# Editing a minibinder against a cAMP-binding domain

Our target, from Belliella pelovolcani, is the cAMP-binding domain of CRP or of a regulatory subunit of cAMP-dependent protein kinases.

Target sequence: MKEDYDSILTISFDAYLELFKYLSIRRYKKNEIIKDNSQIEVASRYISKGIIALYDLSLKVPACRRIYSKSETVCDMESYLTESITSSKIVAYTNCIVCELPKENEFKVIDNIPEFAKLALRINHRNATNEFRWRRLAWKNKENAYLELMQLCPDFSSIKVKDICTIIDLPERSIYRLRQKLRSN

Starting minibinder: MATEAEKEKLVEEFRRLFEEYEDDDDKLMEEARRLKRENGEEKLAEVYRELLERGDINLAIIVFLVIVEE

Predicted structure:
């Protein structure tokens, strides 16, 4: 399931044209680091094409916490808001094309394109809801978490098993057992 | 300046490229650049505006990227 800006709130064509003046369109290759854990986050990114993953490096083995599909916005929000380094690393999961809004342009967009203030509010509410649902996966019943991940992520079939393991907090062997159980009647 | 039929044809071609080259953005851009060469920047700008009007933001970004290259 995907939503775009028009499904949340309609804004004028002229507002979209003006918005694009503040954006940078970037291409990233598969496995390219978009934001390293040694960096402060300085942009938010709308995914036009491809898949992006966020990893938590606070543990010895990197843990995938989130998979972002096209039409989603990706940002290390803690680093962005606090202007500090976090353990989060953002990596292109596939080749991808993104629209970046540098933090320095955020206030300019809000001030110069008033229609976007309402859109940004609606997008932030949707994003917050999605972030809570993703975060809760690790402490739900594991069968329910797996099923909910399938609904949450349009690109579920593209997620490596090792990353599913860390998203829902379940060992790899247990993933195969769960898949077997779900296939049987 | 493009007729409505020409514009719709180009929109359909860009959509097909976007869907066909899901895993190969280098090929996507190569084919999009071909469409730019065949039709000219004015027609692509019209397609870009049409895609924004329809709310097809993901495809509009691709067309815009091709326009602003070089």
């Amino acid at each position: 399931m995907k939503e775009d800006y028009d499904s949340i709130l309609t804004i004028s064509f002229d507002a979209y044209l003006e918005l694009f003046k503040y954006l940078s369109i970037r291409r990233y290759k598969k496995n390219e680091i978009i934001k390293d854990n040694s960096q402060i986050e300085v942009a938010s990114r709308y995914i036009s094409k491809g898949i992006i993953a966020l990893y938590d490096l606070s543990l010895k083995v990197p843990a995938c916490r989130r998979i972002y599909s096209k039409s989603e916005t990706v940002c290390d929000m803690e680093s962005y808001l606090t202007e500090s380094i976090t353990s989060s690393k953002i990596v292109a999961y596939t080749n991808c094309i993104v629209c970046e809004l540098p933090k320095e342009n955020e206030f300019k967009v809000i001030d110069n394109i008033p229609e976007f203030a309402k859109l940004a509010l609606r997008i932030n509410h949707r994003n917050a809801t999605n972030e809570f649902r993703w975060r809760r996966l690790a402490w739900k019943n594991k069968e329910n978490a797996y099923l909910e991940l399938m609904q949450l992520c349009p690109d579920f079939s593209s997620i490596k098993v090792k990353d599913i393991c860390t998203i829902i907090d379940l060992p790899e062997r247990s993933i195969y057992r769960l898949r077997q159980k779900l296939r049987s009647n | 300046m493009a007729t409505e039929a020409e514009k719709e044809k180009l929109v359909e071609e860009f959509r097909r490229l976007f869907e066909e080259y899901e895993d190969d953005d280098d090929k996507l851009m190569e084919e999009a650049r071909r469409l730019k060469r065949e039709n000219g920047e004015e027609k692509l700008a019209e397609v870009y505006r049409e895609l924004l009007e329809r709310g097809d933001i993901n495809l509009a970004i691709i067309v815009f990227l091709v326009i602003v290259e070089e």

Every complex here is a computer model, and every binding outcome is predicted from those models, not measured.

## Trial 1

We begin with Met29Val + Leu52Arg in the binder. Met29, in helix 2, only grazes target Arg27, while Leu52, in helix 3, rests against target Phe13, Tyr16, Leu17 and Phe20.

The pair comes out far behind in the prediction, so the starting design remains our baseline. No reliable pose emerges. Putting a charge against that oily patch is a likely cause, although the valine may contribute.

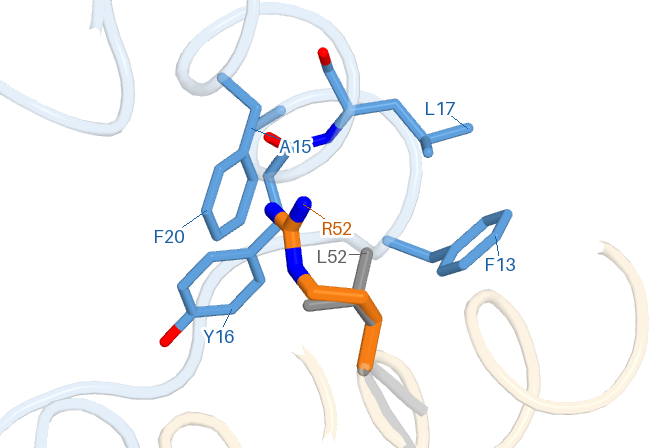
Leu52Arg overlaid on the baseline pose near target Phe13, Tyr16, Leu17 and Phe20, with the old side chain gray, the new one orange and target residues blue. In every panel, a dashed line is a polar contact in that particular model; the text counts only contacts that most of the models share.

## Trial 2

Next is Asn58Arg, in helix 4. The asparagine hydrogen-bonds to target Tyr46 and Ser71 and nestles against Ser48, which it also bonds through its backbone.

The predicted effect is strongly negative, and we keep the baseline. The model cannot place this binder with confidence. Arginine is polar too, but probably too long for a site where a short amide reaches its partners.

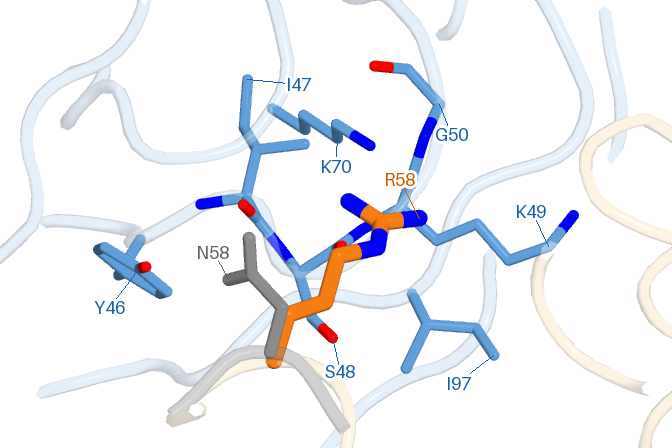
Asn58Arg overlaid on the baseline pose near target Tyr46, Ser48 and Lys70.

## Trial 3

Now consider Tyr48Trp + Gly55Arg. Tyr48, in helix 3, leans on target Leu17. Gly55, in the following loop, has no consistent partner.

Together they are expected to help greatly, and this becomes the baseline. Trp48 covers target Phe20 as well as Leu17, while Arg55 lies against target Tyr16 and hydrogen-bonds to the Ile11 backbone. Binder Phe64 also reaches target Phe20. Either broader hydrophobic coverage or the new loop contact could explain the gain.

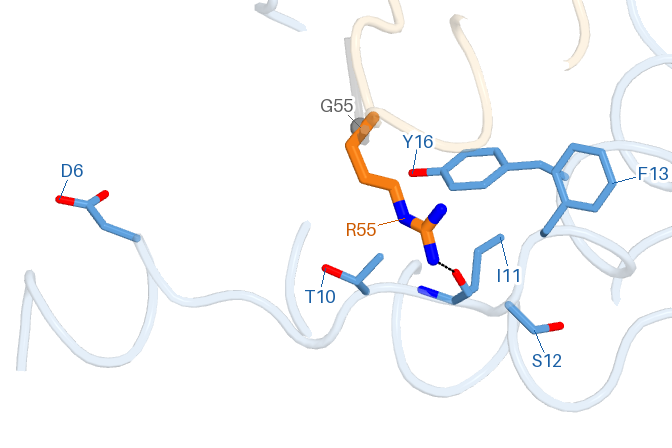
Gly55Arg beside target Ile11, Ser12, Phe13 and Tyr16.

## Trial 4

With Arg55Thr, we replace the binder residue that touches target Tyr16 and the Ile11 backbone.

The prediction is essentially unchanged, and Arg55 stays. Threonine makes no lasting contact, yet little seems lost. That suggests the tryptophan supplied most of the previous gain, and reminds us that a modeled hydrogen bond need not add much.

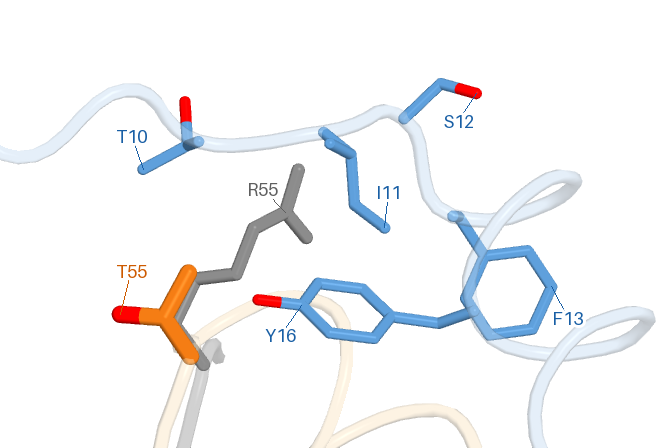
Arg55Thr near target Thr10, Ile11 and Tyr16.

## Trial 5

Glu53Arg reverses a charge in helix 3, where the glutamate just brushes target Phe13.

This edit comes out ahead in the prediction and joins the baseline. Arg53 settles against Phe13, and elsewhere binder Phe18 picks up target Lys70. Arginine's long chain and flat, positive tip can suit an aromatic ring better than a carboxylate does, which may be the reason.

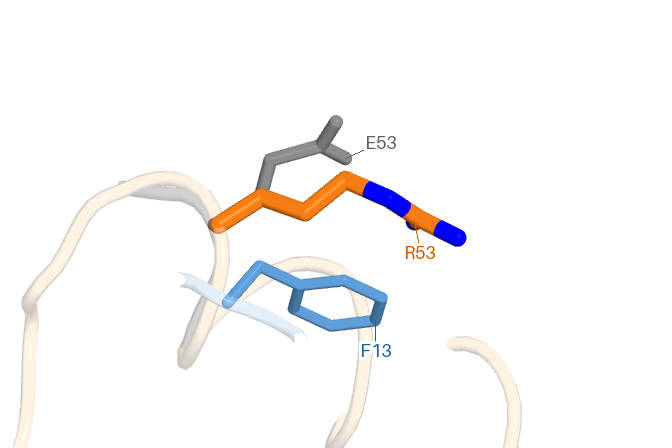
Glu53Arg next to target Phe13.

## Trial 6

Here we try Met29Phe + Trp48Phe. In the current baseline, Met29 lies against target Arg27, and Trp48 spans target Leu17 and Phe20.

The combination is expected to hurt badly, so neither edit is kept. Phe48 retains the tryptophan's partners, and Phe29 adds target Ile97. However, binder Asp25 loses its bonds to target Arg27 and Asn95, turning toward Lys49 and Ile97. The smaller ring at 48 may cover less surface, or Phe29 may disturb its neighbors; we cannot separate the two.

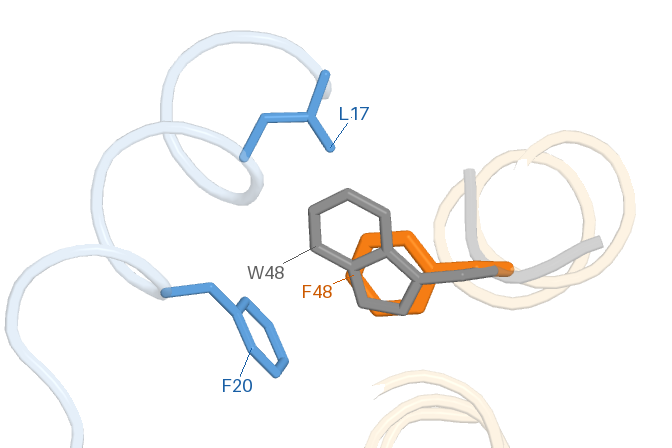
Trp48Phe against target Leu17 and Phe20.

## Trial 7

Arg49Leu + Leu52Gln changes helix 3 in two places. Arg49 touches target Phe13 and Leu17, and Leu52 sits among those residues, Tyr16 and Phe20.

In the prediction, this variant falls far behind, and the baseline stands. It has no dependable pose. Glutamine is uncharged, but burying its amide among hydrophobic groups would still be costly. The change at 49 could share the blame.

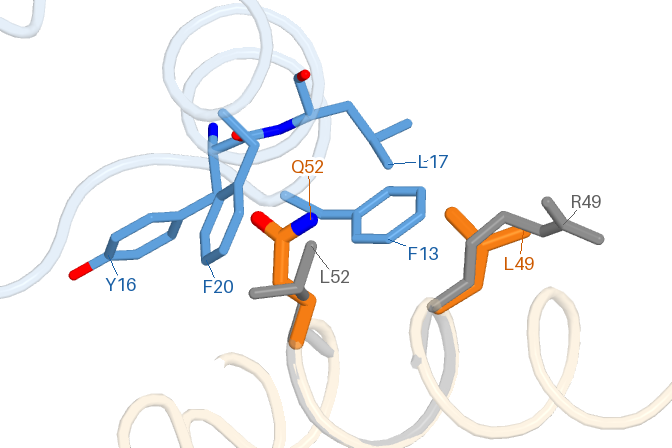
Leu52Gln and Arg49Leu overlaid on the baseline pose near target Phe13, Tyr16, Leu17 and Phe20.

## Trial 8

Phe18Tyr adds a hydroxyl in helix 1, on a ring that contacts target Lys49 and Lys70.

The predicted effect is positive, and we carry it forward. Tyr18 gives up Lys70 but stays against Lys49 and hydrogen-bonds to the backbone of target Ser48. The hydroxyl probably earns the gain by finding a polar partner while the ring keeps its place.

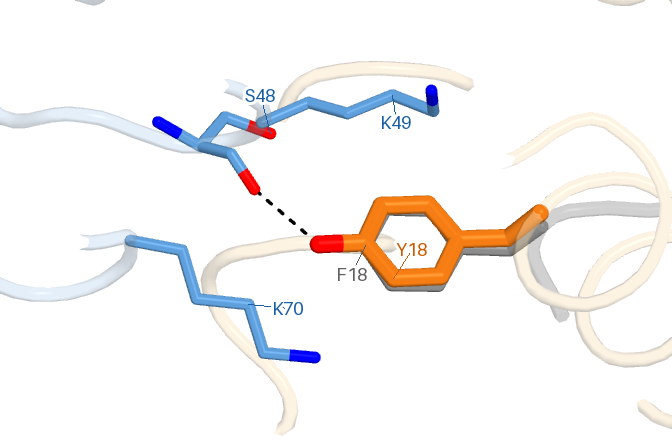
Phe18Tyr with target Ser48, Lys49 and Lys70.

## Trial 9

We turn to Glu22Ile + Leu52Arg. Glu22, in a binder loop, bonds through its backbone to target Lys49. Leu52 currently touches target Phe13, Tyr16 and Phe20.

The prediction puts this pair far behind, leaving the baseline as it is. Again the model finds no trustworthy placement. Arg52 has now fared poorly with two different companion edits, which strengthens the suspicion that this patch rejects a charged side chain here.

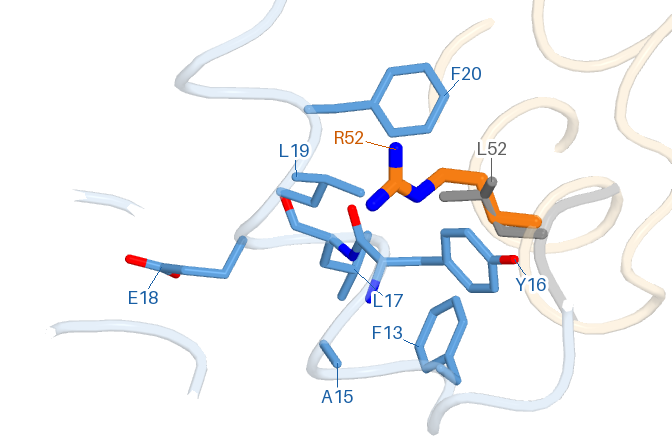
Leu52Arg overlaid on the baseline pose near target Phe13, Tyr16, Leu17 and Phe20.

## Trial 10

The edits are Asp25Thr + Phe64Lys. Asp25, in helix 2, now rests on target Asn95 and Ile97, and Phe64, in helix 4, on target Phe20 and Ile25.

This pair is expected to help, and it becomes the baseline. Thr25 keeps the aspartate's partners and adds a backbone hydrogen bond to target Arg27. Lys64 holds on to Ile25 but not Phe20. Nearby, binder Tyr18 takes over from Glu22 in making a backbone bond to target Lys49, and binder Asp23 forms one to target Asn95. A better fit along these strands and loops is plausible, but neither edit can claim it alone.

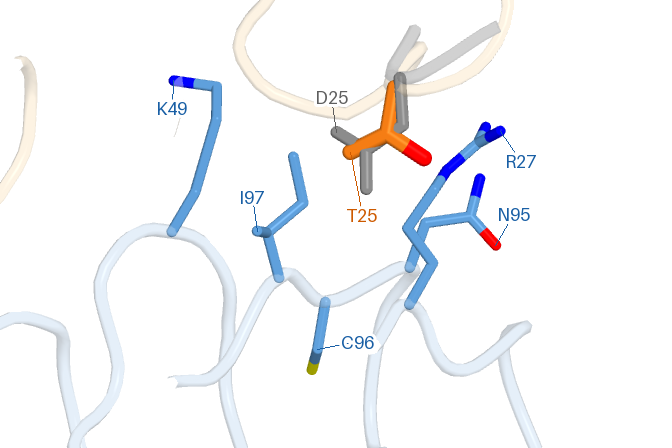
Asp25Thr among target Arg27, Asn95 and Ile97.

## Trial 11

Arg49Glu + Arg55Glu reverses two binder charges. Arg49 contacts target Phe13 and Leu17. Arg55 hydrogen-bonds to target Thr10 and the Ile11 backbone and lies along Ser12 and Tyr16.

The predicted effect is about neutral, so the arginines remain. Glu49 still touches Phe13, and Glu55 touches Thr10 and Tyr16 without the hydrogen bonds. Unless the effects cancel, positive charge seems unimportant at either position.

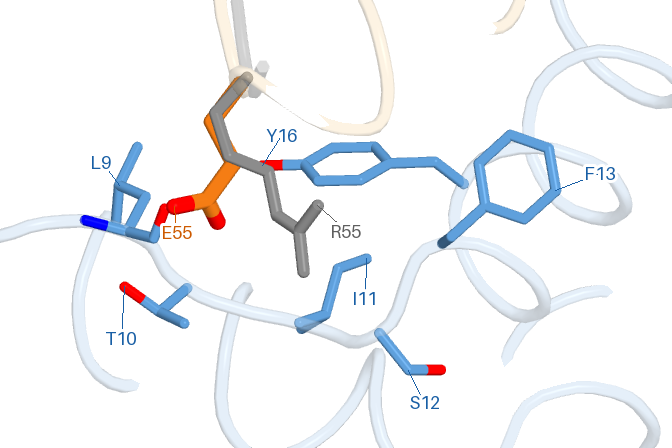
Arg55Glu near target Thr10, Ile11, Ser12 and Tyr16.

## Trial 12

Leu65Arg takes us to helix 4, where the leucine fits against target Ile25, Arg27 and Ile97.

This single edit is expected to hurt severely, and we keep the leucine. The binder's position becomes uncertain in the model. Arginine would bring a charge against the isoleucines and close to the target's own Arg27, so poor burial and repulsion are both likely.

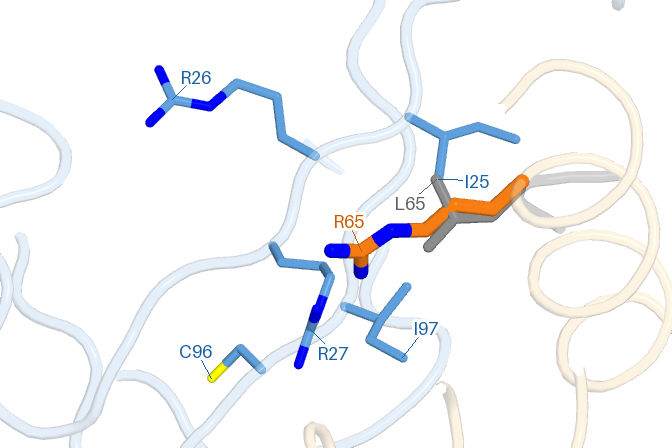
Leu65Arg overlaid on the baseline pose near target Ile25, Arg27 and Ile97.

## Trial 13

Now we try Leu52Tyr + Lys64Met. Leu52 sits against target Phe13, Tyr16, Leu17 and Phe20, and Lys64 against target Ile25.

The variant comes out far behind in the prediction and is set aside. Met64 reaches target Phe20, but the pose shifts. Tyr52 leaves Leu17 and Phe20 and hydrogen-bonds to the target's Ile11 backbone. Binder Trp48 also loses Phe20, and binder Tyr21 and Thr25 lose their backbone bonds to the target. Tyrosine may be too large for the leucine's place, though the methionine's part is unknown.

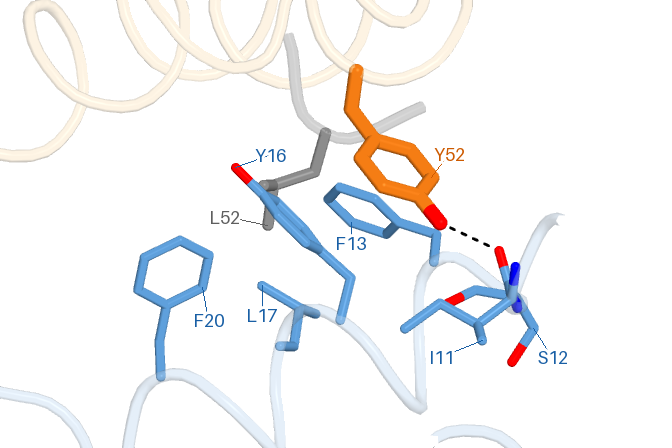
Leu52Tyr among target Ile11, Phe13, Tyr16, Leu17 and Phe20.

## Trial 14

Consider Thr25Leu + Asn58Phe. Thr25 touches target Asn95 and Ile97 and makes a backbone bond to Arg27. Asn58 hydrogen-bonds to target Tyr46, Ser48 and Ser71.

Here the predicted effect is sharply negative, and the baseline holds. Leu25 adds target Cys96 but loses the bond to Arg27. Phe58 keeps the backbone bond to Ser48, yet its ring cannot hydrogen-bond to Tyr46 or Ser71. Backbone bonds from binder Tyr21 and Asp23 also disappear. Added bulk at either position may be disrupting the polar network.

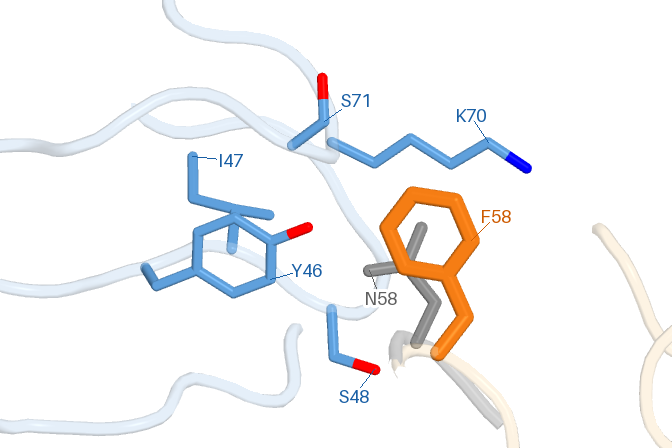
Asn58Phe beside target Tyr46, Ser48, Lys70 and Ser71.

## Trial 15

Our edits are Glu22Asp + Arg33Phe. Glu22 now only skims target Lys49, while Arg33, in helix 2, sits near the similarly charged target Arg27.

The variant comes out level in the prediction and is not adopted. Asp22 remains marginal, and Phe33 finds no stable partner. Binder Glu69 gains a salt bridge to target Arg27, while binder Thr25 loses its backbone bond there. These changes may offset each other, or the repulsion may never have mattered much.

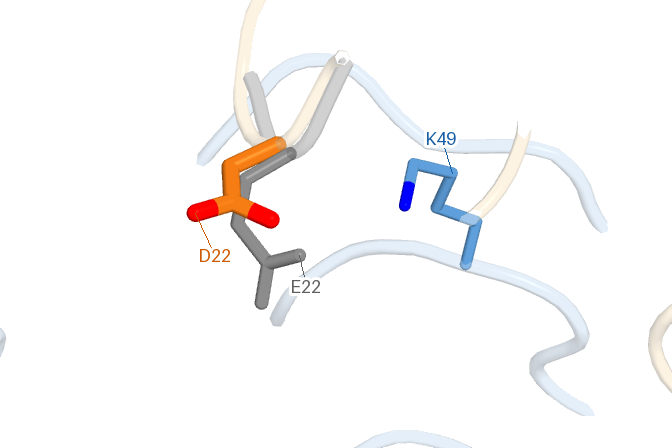
Glu22Asp near target Lys49.

## What this target wants from a binder

The best design is the baseline from trial 10, carrying Phe18Tyr + Asp25Thr + Tyr48Trp + Glu53Arg + Gly55Arg + Phe64Lys. It comes out far ahead of the start in the prediction, with a confidently modeled interface.

Final minibinder: MATEAEKEKLVEEFRRLYEEYEDDTDKLMEEARRLKRENGEEKLAEVWRELLRRRDINLAIIVKLVIVEE

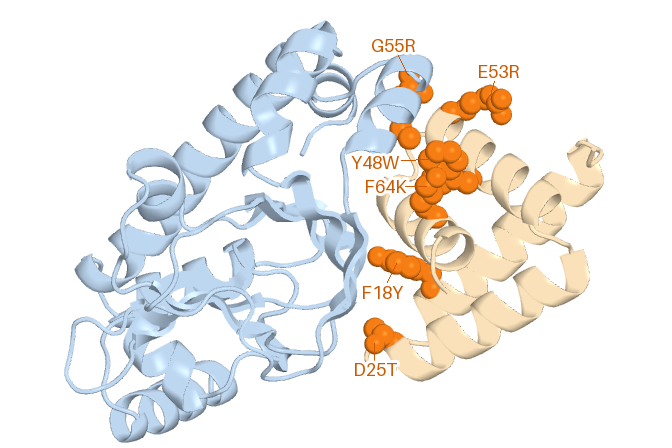
The whole final complex, with the target pale blue, the binder pale orange and side chains that differ from the start as orange spheres.

The predictions favor well-fitted hydrophobic coverage. On the target's helical patch of Phe13, Tyr16, Leu17 and Phe20, that means binder Trp48 and Leu52, with Arg53 alongside Phe13. Every replacement of Leu52 fares badly, though always with another edit. Across the target's strands, Leu65 covers Ile25 and Ile97, supported by binder Ile61 and Ile62, which are never varied.

Around target Tyr46, Ser48 and Ser71, the predictions favor precise hydrogen bonding, from a compact Asn58 and from Tyr18. Near target Asn95, they favor Thr25, at least when paired with Lys64. Binder positions 22, 33, 49 and 55 appear more tolerant.

They argue against arginine at 58 or 65 and, less directly, against polar or bulky residues at 52. They also caution against chasing extra contacts with larger side chains when that unsettles the hydrogen bonds already in place.